A protein surface that mixes hydrocarbon with charge poses two problems at once: a binder must cover the nonpolar groups while giving any polar group it buries a replacement for water. This site, on a streptococcal EndoU nuclease domain-containing protein, is such a surface, with helical leucines and a phenylalanine set among acids, arginines and a short strand. The binder is a nanobody. Every structure and outcome here is computed, with no laboratory measurement behind it.

Target sequence: MNEVTNNYSLSSRALEHVFLGEISRAGSPKGYHCNRNLGDENAEVLPDTKAIISGNIFEYMVRSKNTHILKESNRGYSTFFPETWSRQQVLDMIEHSCRLVDPTSGVYICNNILVKIVERNGNIITFYPVRE

Starting nanobody: EVQLVESGGGVVQPGGSLRLSCVASRIISSSNPMAWYRQTPGNQRDWLATIVKRGKTIYADSVKGRFTVSRDNAKNTVYLQMNSLRPEDTALYYCRDQRNGYWGQGTLVTVSS

Residues are numbered sequentially along each chain, without an antibody numbering scheme. At the start, the binder's CDR2 lays T50, V52 and I58 against the target helix bearing S12, L15, E16 and F19. Framework W47 meets target F19, R87 and L91, while binder D61 and R96 form salt bridges with target R36 and E95, respectively. Each variant is made from, and compared with, the best design so far, called the incumbent.

Grafting I58N onto the starting design greatly loosens its predicted grip on the target. In CDR2, the isoleucine rests against target L15, E16 and F19; with asparagine, the binder cannot be placed reliably. The two side chains are similar in size, so the likely fault is a polar amide where the target presents mostly hydrocarbon. I58 stays.

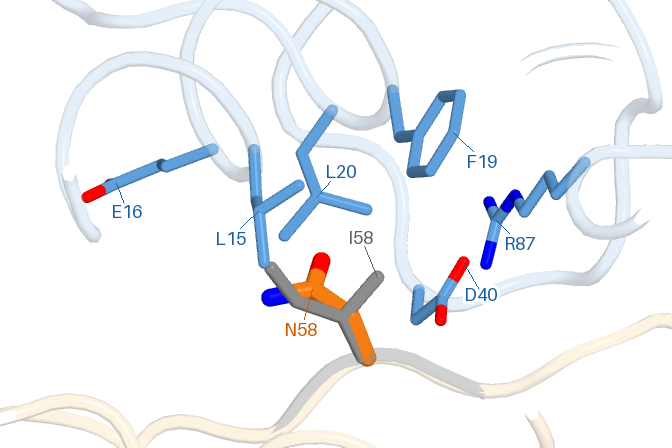
I58N laid onto the earlier design's pose, with the old side chain gray, the new one orange and target L15, E16, F19, L20, D40 and R87 blue. The close-ups each come from a single predicted structure, whose polar contacts are dashed; the description keeps to bonds found in a majority of the models.

By the model's reckoning, the R54G variant is about as good a binder as the incumbent. Neither residue at this CDR2 position keeps a contact with the target, which may be why so drastic a truncation is tolerated. Nearby, binder K56 gains a salt bridge to target E16 without evident net benefit. The substitution is not kept.

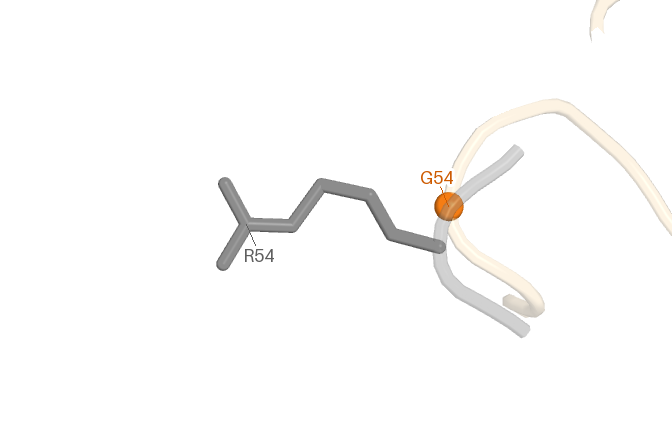
R54G, with no target residue close enough to be drawn.

A double change is made to the binder, R96K+N100R, and the predicted outcome for binding is an improvement. Both positions lie in CDR3. The salt bridge from R96 to target E95 dwindles to a glancing contact with lysine, and position 100 has no steady partner before or after. The contacts do not explain the gain, and neither substitution can claim it alone. This variant becomes the incumbent.

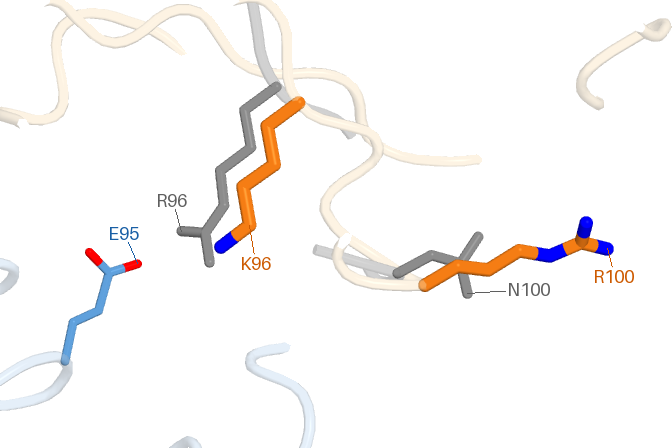
R96K+N100R, shown with target E95.

With K53S+K96R, modelled binding to the target holds steady. CDR2 position 53 makes no lasting contact as either residue, while the returning arginine at 96 restores the salt bridge to target E95. Either basic residue therefore seems serviceable at 96, although K53S could mask a difference. The incumbent keeps both lysines.

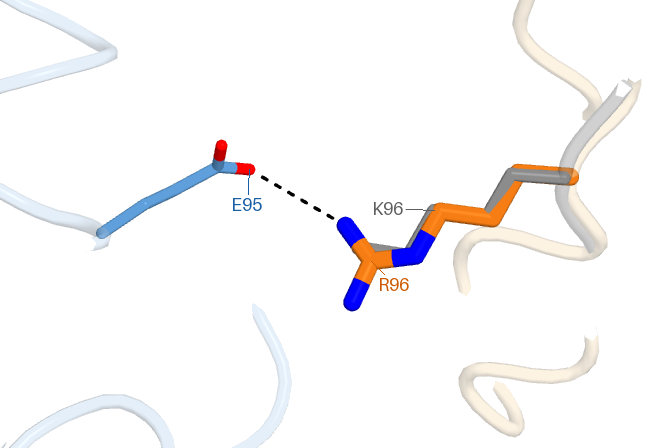
K96R, shown with target E95.

The short version for T50N+I58V: likely much worse binding. In the incumbent, both CDR2 residues lean on target L15, and I58 also reaches E16 and F19; the variant has no dependable placement. Valine removes a carbon from this patch and asparagine brings an amide to it. Either could spoil the fit, and both are discarded.

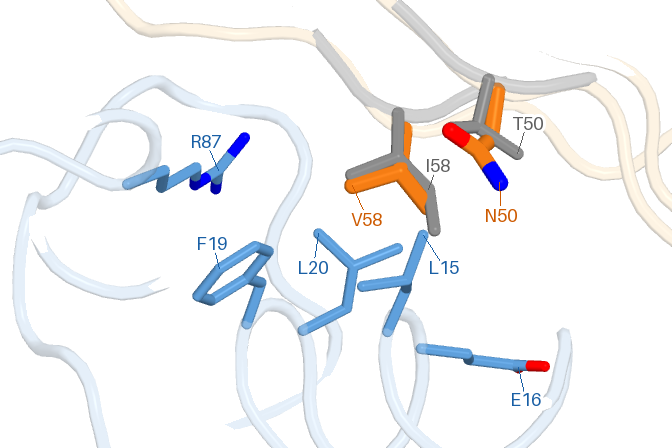
T50N+I58V, shown with target L15, E16, F19, L20 and R87.

Carrying P33Y, the modelled complex appears less stable than the incumbent. The CDR1 proline sits against target S12. Tyrosine extends that contact to target S11, and binder K56 gains a salt bridge to target E16. The added contacts do not account for the decline, which may reflect the cost of accommodating a hydroxyl-tipped ring. Proline is retained.

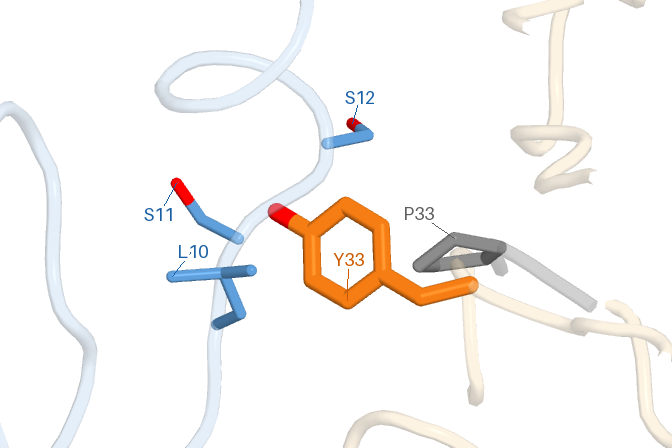
P33Y, shown with target L10, S11 and S12.

Introducing P33L+T50D sharply weakens the incumbent's predicted hold. The original residues meet target S12 and L15, respectively, but the variant yields no trustworthy arrangement from which to read new contacts. A carboxylate beside target L15 would be expensive to strip of water, though the leucine in CDR1 may share the blame. Neither is carried forward.

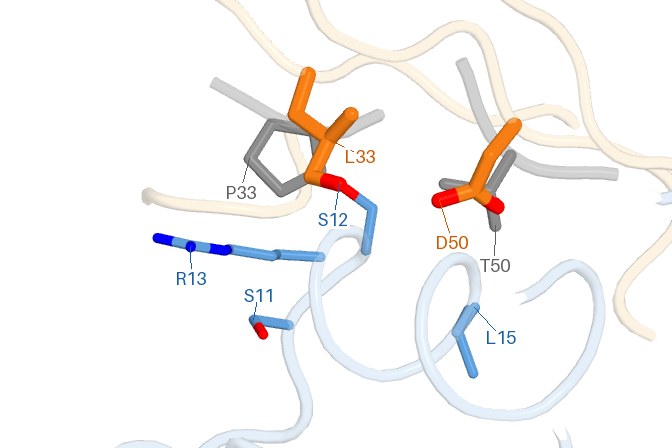
P33L+T50D, shown with target S11, S12, R13 and L15.

The K56Y variant is computed to be a far weaker binder than the incumbent. This CDR2 lysine only grazes target E16, L20 and N42, yet with tyrosine the binder's position becomes uncertain. A flexible cation near target E16 may matter more than such light contact suggests, or the rigid ring may not fit. K56 stays.

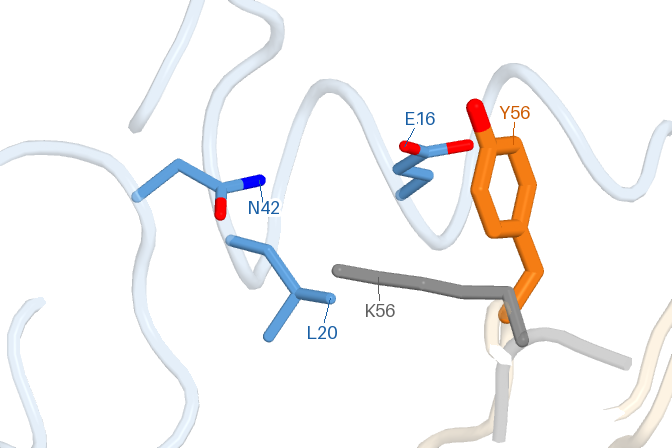
K56Y laid onto the earlier design's pose, with target E16, L20 and N42.

The binder receives P33F, and the predicted outcome is essentially no change in binding. Phenylalanine lies against target S12, as proline does. Since tyrosine fares worse in the same background, its hydroxyl is a more plausible liability than its ring. With no advantage, phenylalanine is not adopted.

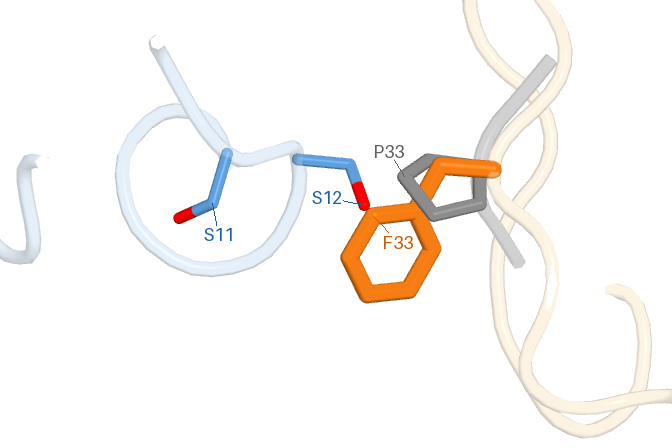
P33F, shown with target S11 and S12.

When R99K is tried, computed binding stays level. Arginine and lysine at this CDR3 position both merely brush target S9. Exchanging one long cation for another apparently alters little, and the incumbent stands.

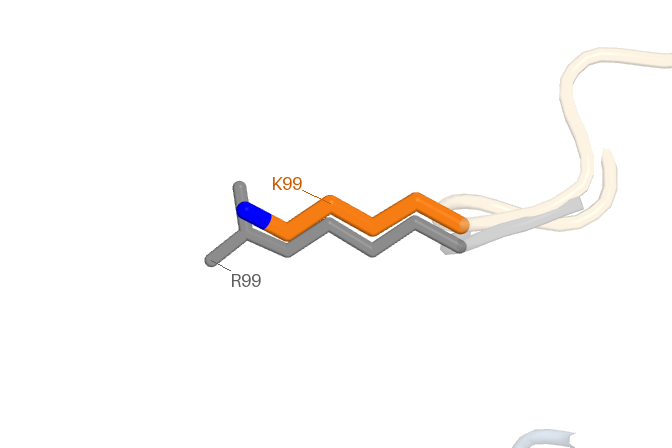
R99K, with no target residue near enough to be drawn.

For K56I, the expectation is worse binding. Isoleucine keeps the lysine's faint contacts with target E16 and L20 but no longer reaches N42. Like tyrosine, it removes the positive charge, which supports the inference that this edge of the site prefers a long, basic side chain. It is set aside.

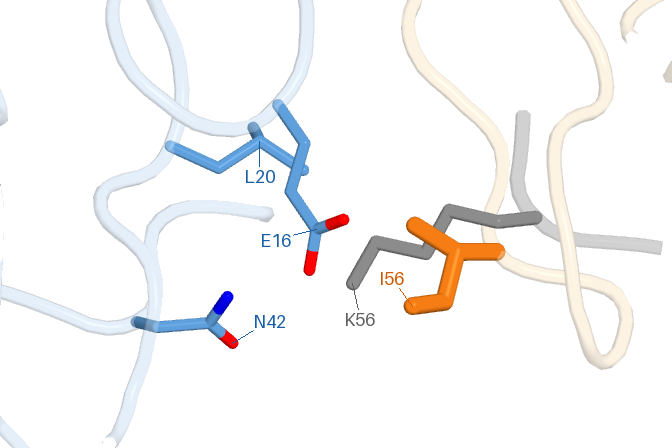
K56I, shown with target E16, L20 and N42.

With K56R+R99K, the predicted complex appears as stable as the incumbent. R56 skims the same target residues as lysine, E16, L20 and N42, and position 99 remains in slight contact with target S9. Because R99K is neutral alone, arginine seems an adequate stand-in at 56, consistent with a role for charge. The incumbent is unchanged.

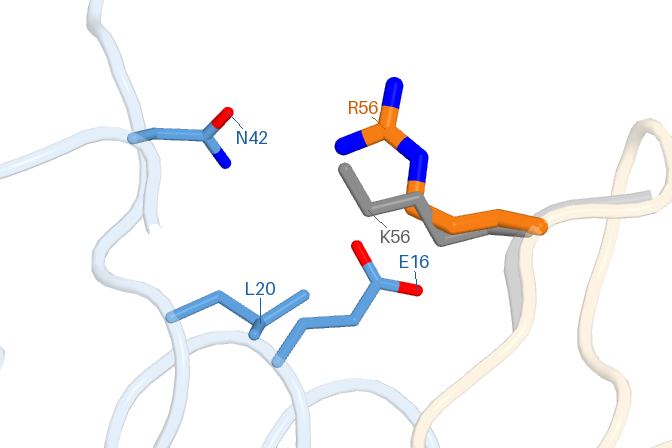
K56R, shown with target E16, L20 and N42.

Grafting T50F onto the incumbent loosens its modelled grip. Threonine touches target L15, whereas phenylalanine spans L15 and L91. A ring between two leucines looks chemically apt, so the contacts alone do not explain the loss. Its bulk may keep neighbouring binder residues from seating well. T50 stays.

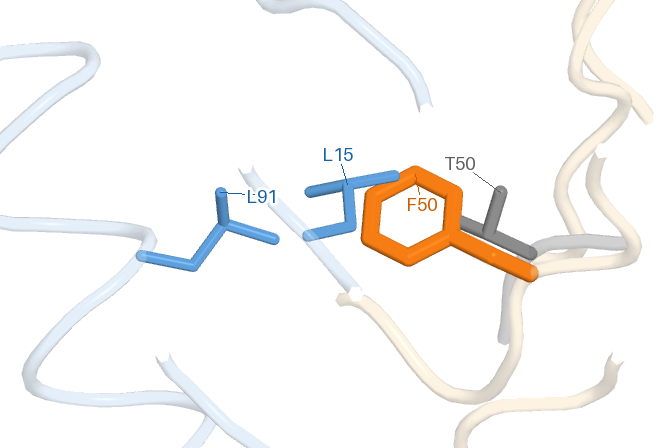
T50F, shown with target L15 and L91.

By the model's estimate, the T50K+K56S variant is a much weaker binder than the incumbent. T50 ordinarily adjoins target L15, and K56 lies lightly against target E16, L20 and N42; the variant cannot be positioned with confidence. The pair puts a positive charge beside a leucine and removes one from beside a glutamate. Both moves are plausibly costly, but their shares are unresolved, and neither is kept.

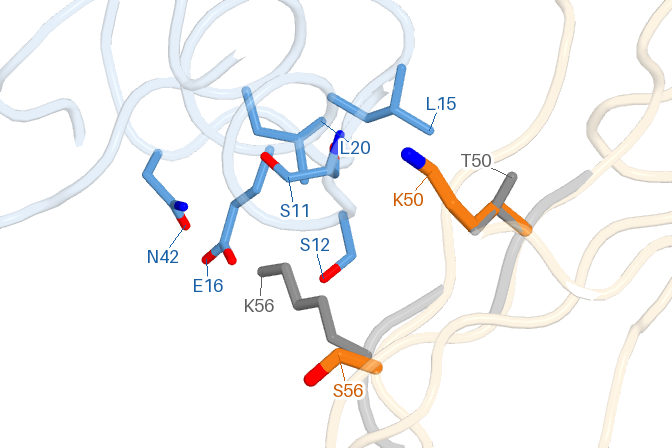
T50K+K56S laid onto the earlier design's pose, with target S11, S12, L15, E16, L20 and N42.

A change is made in CDR3, R99H, and the computed outcome for binding is an improvement. Where arginine only brushes target S9, histidine settles against it, with a backbone hydrogen bond to that residue and a hydrogen bond to the backbone of target L10. Its compact polar ring may suit the strand better than a long, mobile cation does.

The adjustment spreads through the interface. Binder S31 gains a backbone hydrogen bond to target S12, and binder P33 now meets target S11 and L15. Meanwhile, binder Q44, W47 and T50 lose their packing against target H96, F19 and L15, respectively, so the benefit may come partly from a broader reseating. R99H joins the incumbent.

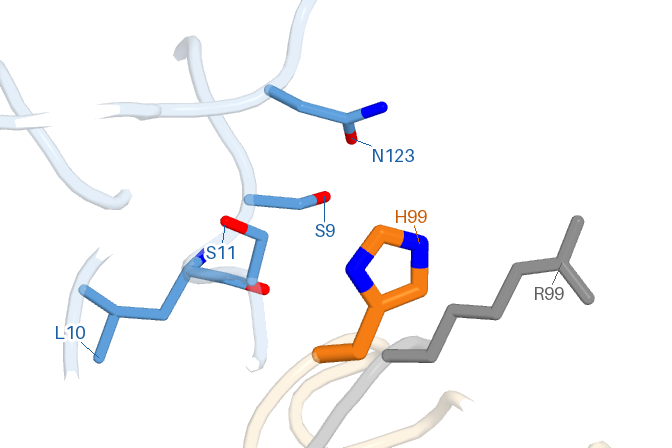
R99H, shown with target S9, L10, S11 and N123.

On trying V52L, predicted binding holds steady. The CDR2 valine contacts target S12 and L15, and the longer leucine reaches E16 as well. Binder K56, which in the present incumbent forms a salt bridge with target E16, gives it up and lies against target L20. These changes may cancel, and valine is retained.

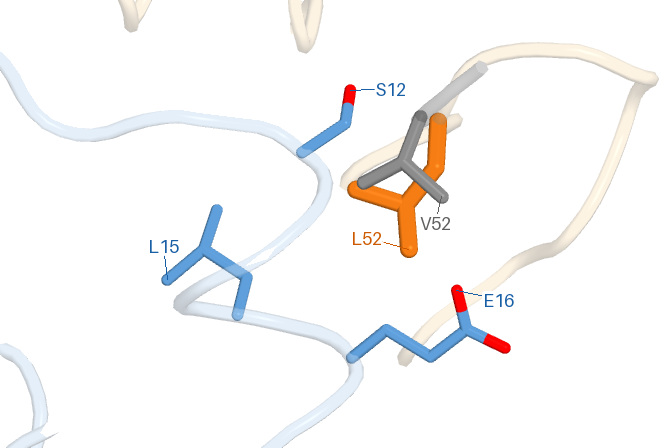
V52L, shown with target S12, L15 and E16.

In brief, Y59R likely gives better binding. The CDR2 tyrosine makes a backbone hydrogen bond to target R87. Arginine preserves it, lies along target L38 and hydrogen-bonds to that residue's backbone. An aliphatic stem ending in hydrogen-bond donors seems well matched to a loop offering both a leucine and a carbonyl.

Elsewhere, target Q88 exchanges its contacts with binder D46 for backbone hydrogen bonds with binder R45 and W47. Binder K56 comes against target L20, and binder Y37 loses its hydrogen bond to target E95. This variant becomes the incumbent.

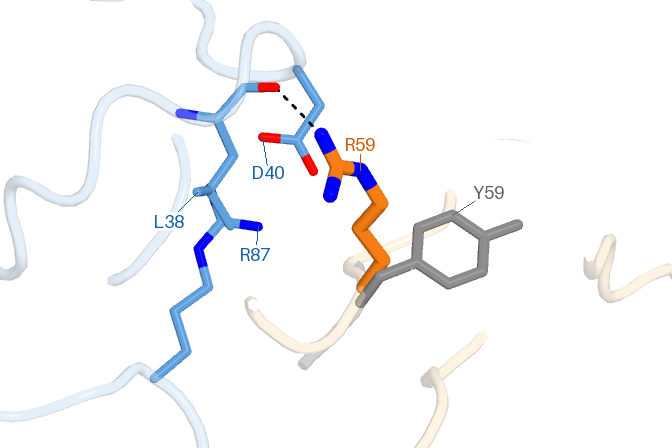
Y59R, shown with target L38, D40 and R87.

Carrying S31H, the computed complex appears about as stable as the incumbent. Both residues at this CDR1 position make a backbone hydrogen bond to target S12, an interaction that probably depends little on the side chain. Serine stays.

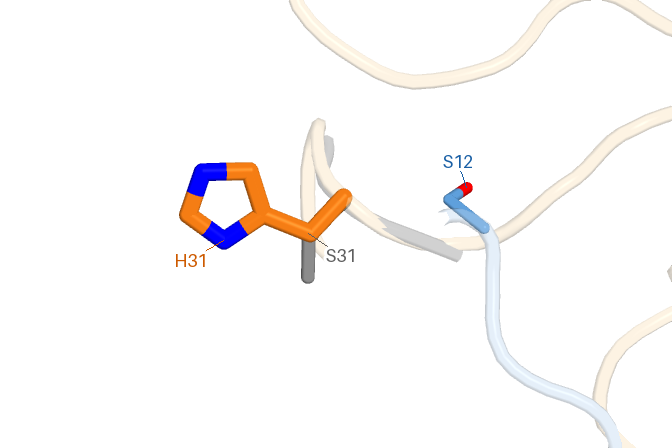
S31H, shown with target S12.

The best design overall is Y59R+R96K+R99H+N100R. It is predicted to bind far better than the starting nanobody, and its interface is modelled with confidence.

Final nanobody: EVQLVESGGGVVQPGGSLRLSCVASRIISSSNPMAWYRQTPGNQRDWLATIVKRGKTIRADSVKGRFTVSRDNAKNTVYLQMNSLRPEDTALYYCKDQHRGYWGQGTLVTVSS

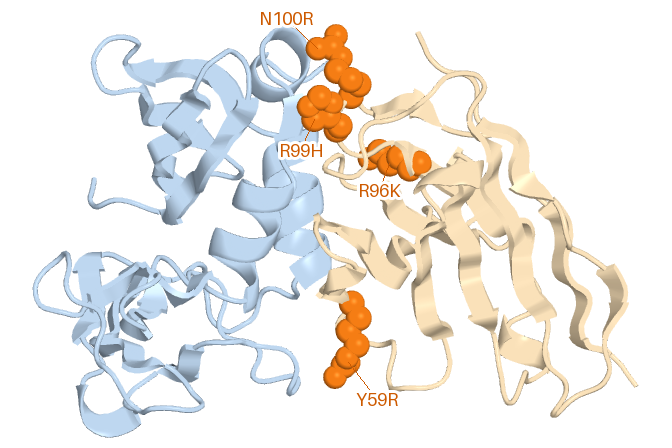
The whole final complex, with the target pale blue, the binder pale orange and the side chains that differ from the start as orange spheres.

For this target, the predictions favor a nonpolar centre with polar attachments around it. In the final complex, binder I58 covers target L15, F19, L20 and R87, while binder W47 lies against target R87, Q88 and L91. Isoleucine is the favored residue among those tried at 58; the case for W47 rests on contacts alone, as does that for binder D61, paired with target R36. Binder P33 and V52 cover the region around target S12, tolerating phenylalanine and leucine, respectively, without benefit.

At the margins, the predictions favor residues that engage the target's backbone: histidine at binder position 99 for the strand at S9 and L10, and arginine at 59 for the loop at L38. They also favor lysine or arginine at binder position 56, and appear to accept either at 96, opposite target E95. Binder R100 ends up hydrogen-bonded to target S9, although its own contribution is never isolated.

The substitutions to avoid, on these predictions, are asparagine at binder position 58, uncharged replacements at 56, tyrosine at 33 and a bulky ring at 50. Amide and charged residues at 50 are also suspect, though they are tested only in pairs, leaving the small threonine as the safest choice. Additional contact is by itself a poor guide here, since larger side chains at 33, 50 and 52 can touch more of the target without improving predicted binding.